# A helical minibinder against an HxlR-type helix-turn-helix protein

The starting design was a 94-residue minibinder that laid its second and third helices across a mostly helical face of its target, an HTH hxlR-type domain-containing protein from Alphaproteobacteria.

Target sequence: MTSTWGVLTLIALKSGTLRFSELRRKVNGVSERMLTQTLQQLEGDRLLTRRSYPVVPPHVEYTLTDLGHEAAAHVECLANWVEDHMPQLAAMPEQA

Starting binder: SDDDEDEVRRLLRELEEFERELKELMKRSGDRFDEETRIEFRIALRLLKRAIRFVKRLMRKGFSASFIKNFIRALLILVEIALALFEALARRRS

Structure prediction before any mutation:
């Protein structure tokens, strides 16, 4: 099932490098399985990079590439525009 | 796959149609908006135009059709809401 998890994940990463658990919290409702699959797809598309640190305990971090930042910006800018104008839409009368 | 690429092209045409409809709505009904709303309308059109150019760049570079398809679907949801907002504003009386 293709979904919007990829776009939401890119938007969550605009703030900087995040670990898997931080992404899970920022992308509300995503399961671990879906987030893992989503991150693999985005890495394969070169929209983010994945880095494993050889430390104990081990951890993995995700960072947007320049292309990932560009993709996220296009969606977020339009989404922010819509959100800024939603109160005007909700206040309008609906007449048939 | 060929089906995914066909769907991307179909979705892109739909996105471009929304762009044309927004432009036409502004020509037809723009004077019913106050100046601040007209500015915001033009900003939304600019954002959509830039997003469409980005999609076309991804298609030319051969990026995953699966990602491009889902990216366009996210844009379509947002543009449909934007169009509904402006149509409602254009229908406002007095």
């Amino acid at each position: 099932m293709t979904s919007t998890w990829g776009v939401l994940t890119l938007i969550a990463l605009k703030s900087g490098t995040l670990r898997f658990s931080e992404l899970r919290r920022k992308v509300n409702g995503v399961s671990e399985r879906m987030l893992t699959q989503t991150l693999q797809q985005l890495e394969g598309d070169r929209l983010l990079t994945r880095r494993s640190y050889p430390v104990v305990p081990p951890h993995v971090e995700y960072t947007l590439t320049d292309l990932g930042h560009e993709a996220a910006a296009h969606v977020e800018c339009l989404a922010n525009w819509v959100e800024d104008h939603m109160p005007q839409l909700a206040a309008m009368p609906e007449q048939a | 796959s060929d089906d995914d690429e066909d769907e991307v092209r179909r979705l892109l045409r739909e996105l471009e149609e929304f762009e044309r409809e927004l432009k036409e709505l502004m020509k037809r009904s723009g004077d019913r908006f106050d100046e601040e709303t007209r500015i915001e309308f033009r900003i939304a059109l600019r954002l959509l135009k830039r997003a469409i150019r980005f999609v076309k760049r991804l298609m030319r570079k051969g990026f995953s059709a699966s990602f491009i398809k889902n990216f366009i679907r996210a844009l379509l949801i947002l543009v449909e809401i934007a169009l509904a907002l402006f149509e409602a504003l254009a229908r406002r009386r007095s």

Binder helix 2 ran from E40, beside target W81 and H85, to R57, which paired with target E70. Helix 3 came back alongside it, with F67 against target L10, L42 and L47 at one end and L89 against target M92 at the other. All structures and effects on binding described here were predicted by computation, not measured. Each design was made from the best one so far, called the template, and compared with it.

## E40→Y

Binder E40, in helix 2, hydrogen-bonded to target W81 and lay against target H85. In the presence of E40→Y, predicted binding appeared diminished. The binder could not be placed with confidence, so the tyrosine's contacts are unknown. A bulky ring may have been a poor substitute for a flexible hydrogen-bond acceptor.

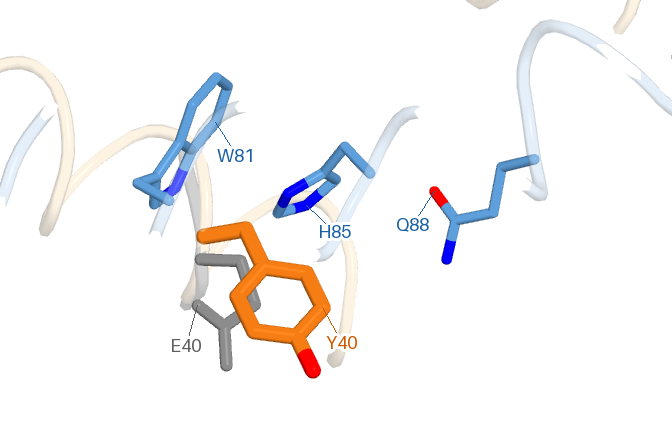
E40→Y beside target W81, H85 and Q88, with the old side chain gray, the new one orange and target residues blue. Here and below, any dashes link polar atoms that lie close in one sampled model; the discussion ignores those that don't recur across predictions.

## S64→K

Binder S64, in the loop between helices 2 and 3, only grazed target D45. The S64→K variant underperformed the template in modelled binding, and no reliable complex emerged. A nearby aspartate did not guarantee a useful salt bridge, perhaps because this turn needed a small side chain.

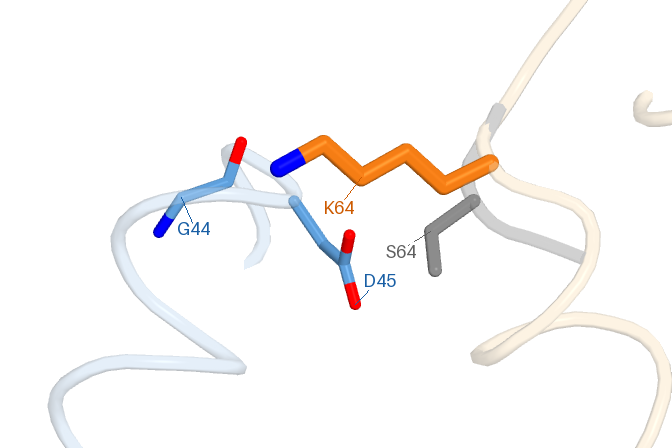
S64→K with target G44 and D45.

## A84→Q

Binder A84, in helix 3, had no consistent contact with the target. Following A84→Q, the target was predicted to be bound about as well as by the template. The glutamine found no steady partner either, which probably explains the indifference, and the alanine stayed.

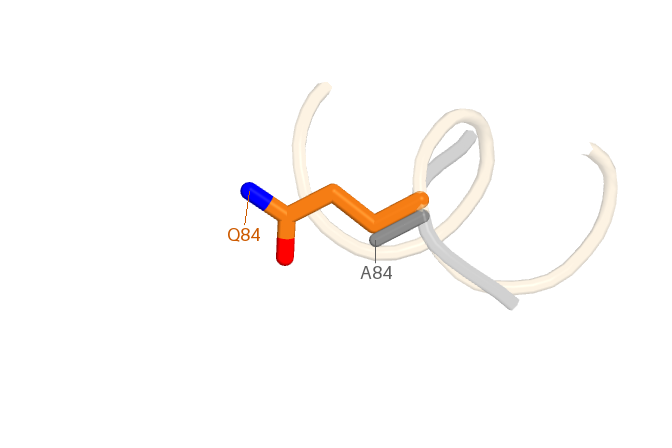
A84→Q, with no target residue near enough to be drawn.

## R57→T

Binder R57, in helix 2, formed a salt bridge with target E70. What R57→T did to this binder was lower its predicted affinity. The docking became uncertain, but a short, neutral threonine could hardly have preserved the ion pair.

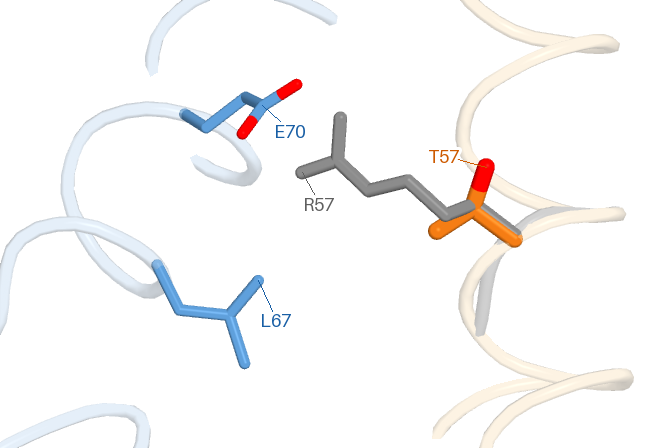
R57→T with target L67 and E70.

## F54→W/K69→I

Binder F54, in helix 2, nestled among target L67, E70, A71 and H74, while K69 in helix 3 had no regular partner. Per the model, F54→W/K69→I probably impaired recognition of the target, and it left no trustworthy arrangement to inspect. I suspect the larger indole crowded a well-filled site, although neither replacement was tried alone.

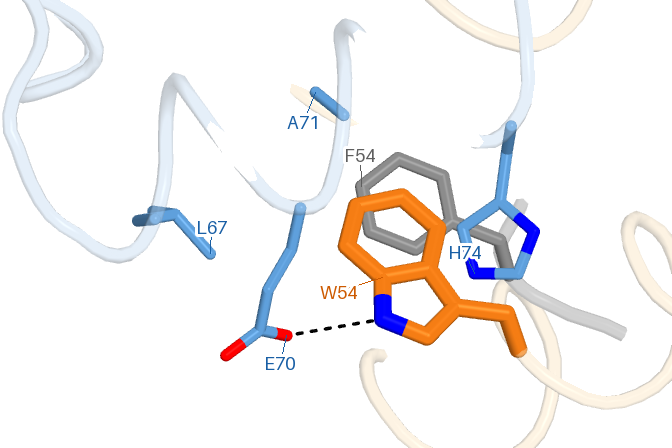
F54→W with target L67, E70, A71 and H74.

## R57→E

This design reversed the charge of binder R57, the partner of target E70. With R57→E present, computed binding appeared weaker, and the binder's position was unresolved. Repulsion between glutamates is plausible, but neutral threonine also did worse, so loss of the salt bridge is the simpler inference for both.

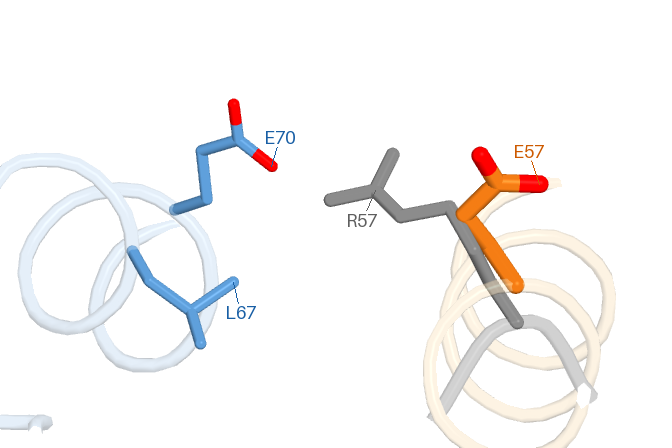
R57→E with target L67 and E70.

## A82→I

Binder A82, in helix 3, touched target W81. The A82→I variant outperformed the template in predicted binding. Isoleucine reached both W81 and V82 of the target, and binder F41 also came against W81, while binder F67 lost target L10 and binder F86 lost W81. The branched side chain probably filled hydrophobic space that a methyl group had left open. This design became the template.

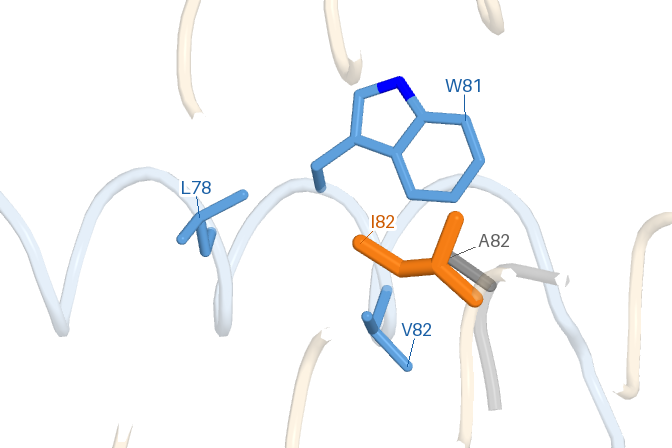
A82→I with target L78, W81 and V82.

## I82→L

The new binder I82, resting on target W81 and V82, was next exchanged for its isomer. Following I82→L, the target was expected to be bound far worse than by the template, and no convincing complex was found. The two residues share size and hydrophobicity, so the difference probably lay in shape: isoleucine branches beside the backbone, leucine one carbon farther out. I82 was retained.

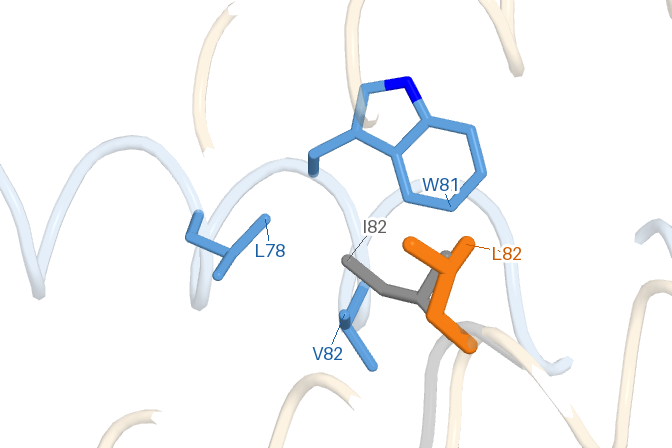
I82→L with target L78, W81 and V82.

## N70→E

Binder N70, in helix 3, only brushed target M1 and S3 in the template. The effect of N70→E was a large rise in predicted affinity. The glutamate lay along target S3 and T4 and hydrogen-bonded to the backbone of W5 and G6. Binder F67 also traded target D45 for L10 and L42, and binder L75 met target V75.

Target W5 and G6 begin a helix, where backbone NH groups lack their usual partners and the helix dipole favors negative charge. The carboxylate probably capped this helix end, with reach and charge that asparagine lacked. N70→E joined A82→I in the template.

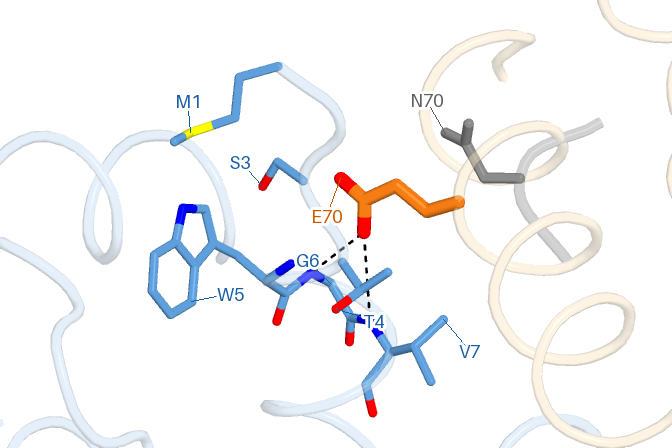
N70→E with target M1, S3, T4, W5, G6 and V7.

## R50→S/F71→V

Binder R50, in helix 2, skimmed target H74, and F71, in helix 3, covered target A71 and V75. According to the model, R50→S/F71→V probably weakened recognition. Serine remained marginal at H74, while valine touched target V7 in place of the ring's two partners. Binder I82 gained target L78, and binder R92 lost target M92. Removing the aromatic surface seems the likelier cause, but the two replacements were not separated. Neither was kept.

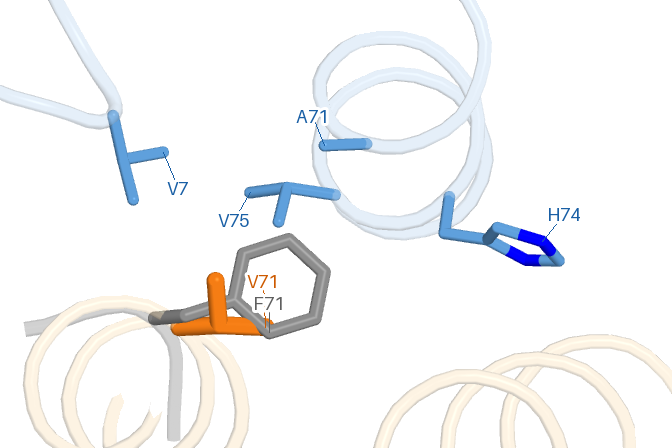
F71→V with target V7, A71, H74 and V75.

## F41→Y

Binder F41, in helix 2, leaned on target W81. In the presence of F41→Y, modelled binding appeared essentially unaffected. Tyrosine made no lasting contact, but W81 gained a hydrogen bond from binder E40 and a contact from binder F86. These neighbors may have compensated, and the template stood.

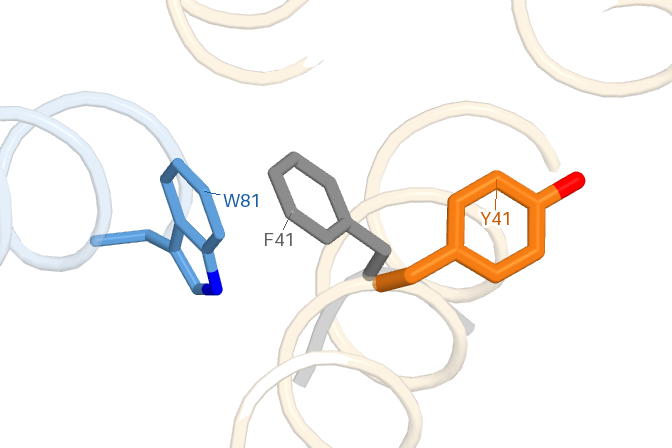
F41→Y with target W81.

## L85→V

Binder L85, in helix 3, sat among target W81, H85 and L89. The L85→V variant paralleled the template in predicted binding and was not adopted. Valine reached the same three residues, suggesting that a smaller aliphatic group sufficed.

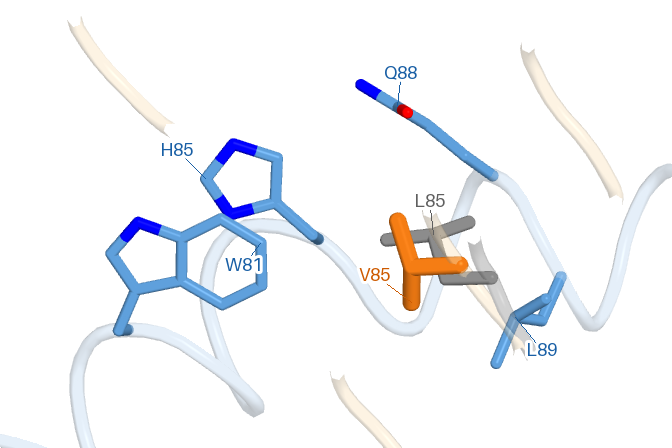
L85→V with target W81, H85, Q88 and L89.

## I43→V

Binder I43, in helix 2, made only glancing contact with target W81. After I43→V, the target was computed to be bound about as well as before. Valine was equally peripheral, so the missing carbon had presumably contributed little. The template was unchanged.

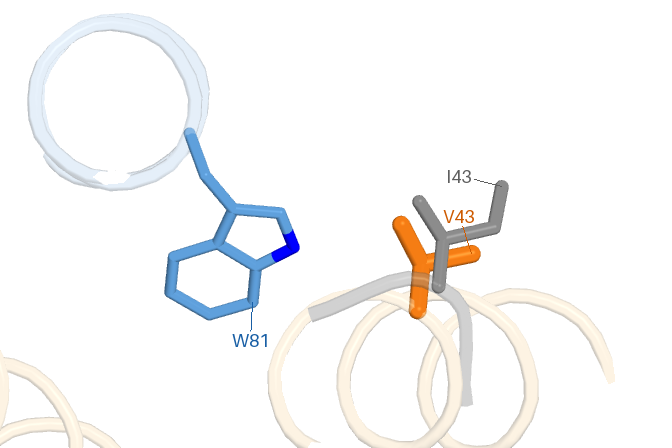
I43→V with target W81.

## F63→T/L85→I

Binder F63, in the loop, touched target D45 and L67, while binder L85 met target W81, H85 and L89. What F63→T/L85→I did was raise predicted affinity. Threonine kept D45 but released L67, which binder K61 picked up, and isoleucine retained all of leucine's partners. Binder E70 also reached target V7 and binder L89 reached target Q88, while binder R92 left target M92.

A smaller, polar loop residue may have let the binder settle differently, or isoleucine may have fitted its site more closely. Neither can be credited alone, and both entered the template.

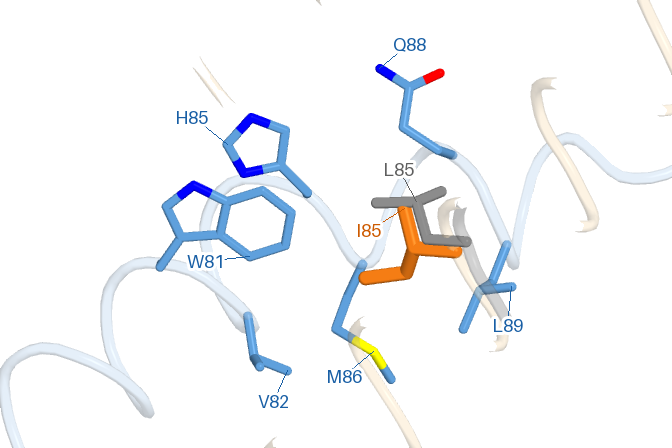
L85→I with target W81, V82, H85, M86, Q88 and L89.

## A44→I/L47→E

In binder helix 2, A44 faced target W81 and L47 lay across target C77 and L78. Per the model, A44→I/L47→E probably left recognition intact. Isoleucine stayed on W81, glutamate kept only C77, and binder I82 took up target L78. Around W81, binder F86 replaced F41 and the hydrogen bonding of binder E40 shifted. Gains and losses may have cancelled, and the pair was not carried forward.

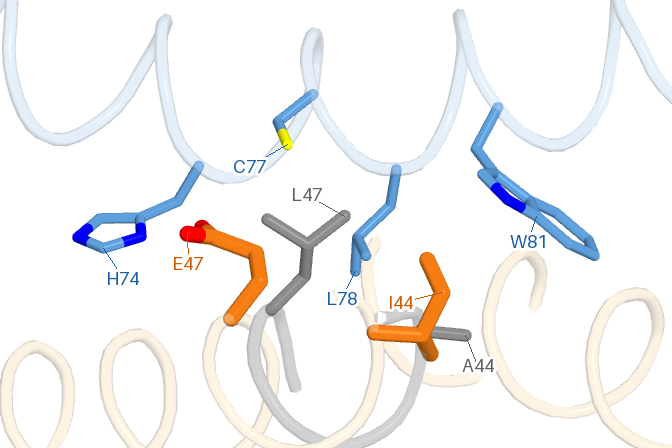
A44→I/L47→E with target H74, C77, L78 and W81.

## E70→K

Binder E70 lay along target S3, T4, G6 and V7 and hydrogen-bonded to the backbone of W5, G6 and V7. In the presence of E70→K, predicted binding appeared greatly diminished. Lysine touched only S3 and made none of those hydrogen bonds. Binder A74 also lost target V7, and binder K61 lost target L67.

This supported the capping interpretation, since lysine has ample length but is positively charged and cannot accept hydrogen bonds from backbone NH groups. The glutamate stayed.

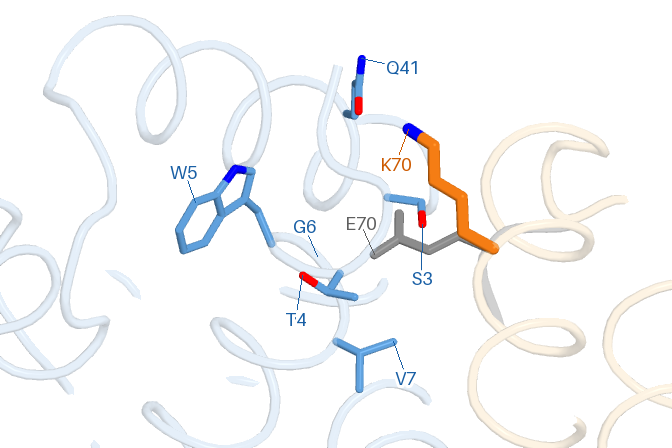
E70→K with target S3, T4, W5, G6, V7 and Q41.

## L78→F/L89→A

In helix 3, binder L78 met target L78, A79 and V82, and binder L89 touched target Q88. The L78→F/L89→A variant roughly matched the template in computed binding. Phenylalanine kept the same partners, whereas alanine just reached target M92. New contacts linked binder E40, L75 and R92 to target H85, L78 and M92, respectively. The central patch seemed able to accommodate a ring, though opposing effects could have been hidden in the pair. The template remained as it was.

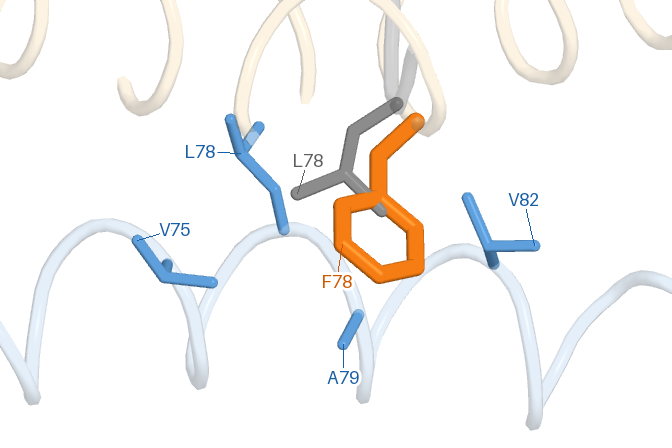
L78→F with target V75, L78, A79 and V82.

## F41→S/R91→A

Binder F41 rested against target W81, and binder R91, late in helix 3, lightly touched target M92. Following F41→S/R91→A, the target was predicted to be bound about as well as by the template. Neither new residue held a steady contact, and binder L78 lost target V82. As with F41→Y, binder E40 and F86 added contacts to W81, again suggesting that neighbors could cover for F41. The pair was not retained.

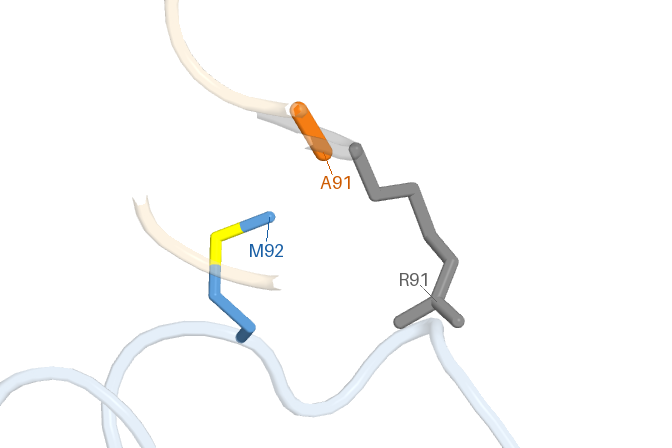
R91→A with target M92.

## F63→T/N70→E/A82→I/L85→I

The best design overall carried these four replacements. Its predicted binding was far better than that of the starting design, and its interface was modelled with confidence.

Final binder: SDDDEDEVRRLLRELEEFERELKELMKRSGDRFDEETRIEFRIALRLLKRAIRFVKRLMRKGTSASFIKEFIRALLILVEIILAIFEALARRRS

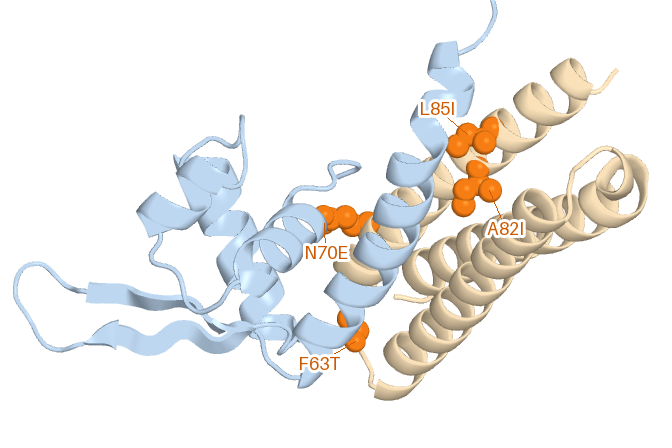
The whole final complex, with the target pale blue, the binder pale orange and the side chains that differ from the start as orange spheres.

## What this target wants from a binder

The predictions favored a hydrophobic core with well-placed polar anchors. The clearest anchor was glutamate at binder position 70, accepting hydrogen bonds from the backbone of target W5, G6 and V7. Asparagine and lysine were both far poorer there. In the core, binder position 82 favored isoleucine against target W81 and V82, with alanine apparently too small and leucine the wrong shape.

The predictions also favored keeping binder R57 opposite target E70, binder E40 beside target W81, and binder S64, which hydrogen-bonded to target D45 in the final complex. Binder T63 and I85 were favored as a pair. Phenylalanines at binder 54 and 71, covering the target helix from L67 to V75, looked worth preserving, though that evidence came from double replacements.

Binder positions 41, 43, 84 and 91 tolerated what was tried, as did the pairs at 44 and 47 and at 78 and 89, without predicted gain. The binder changes to avoid, on these predictions, were lysine at 64 or 70, threonine or glutamate at 57, tyrosine at 40, and leucine in place of isoleucine at 82.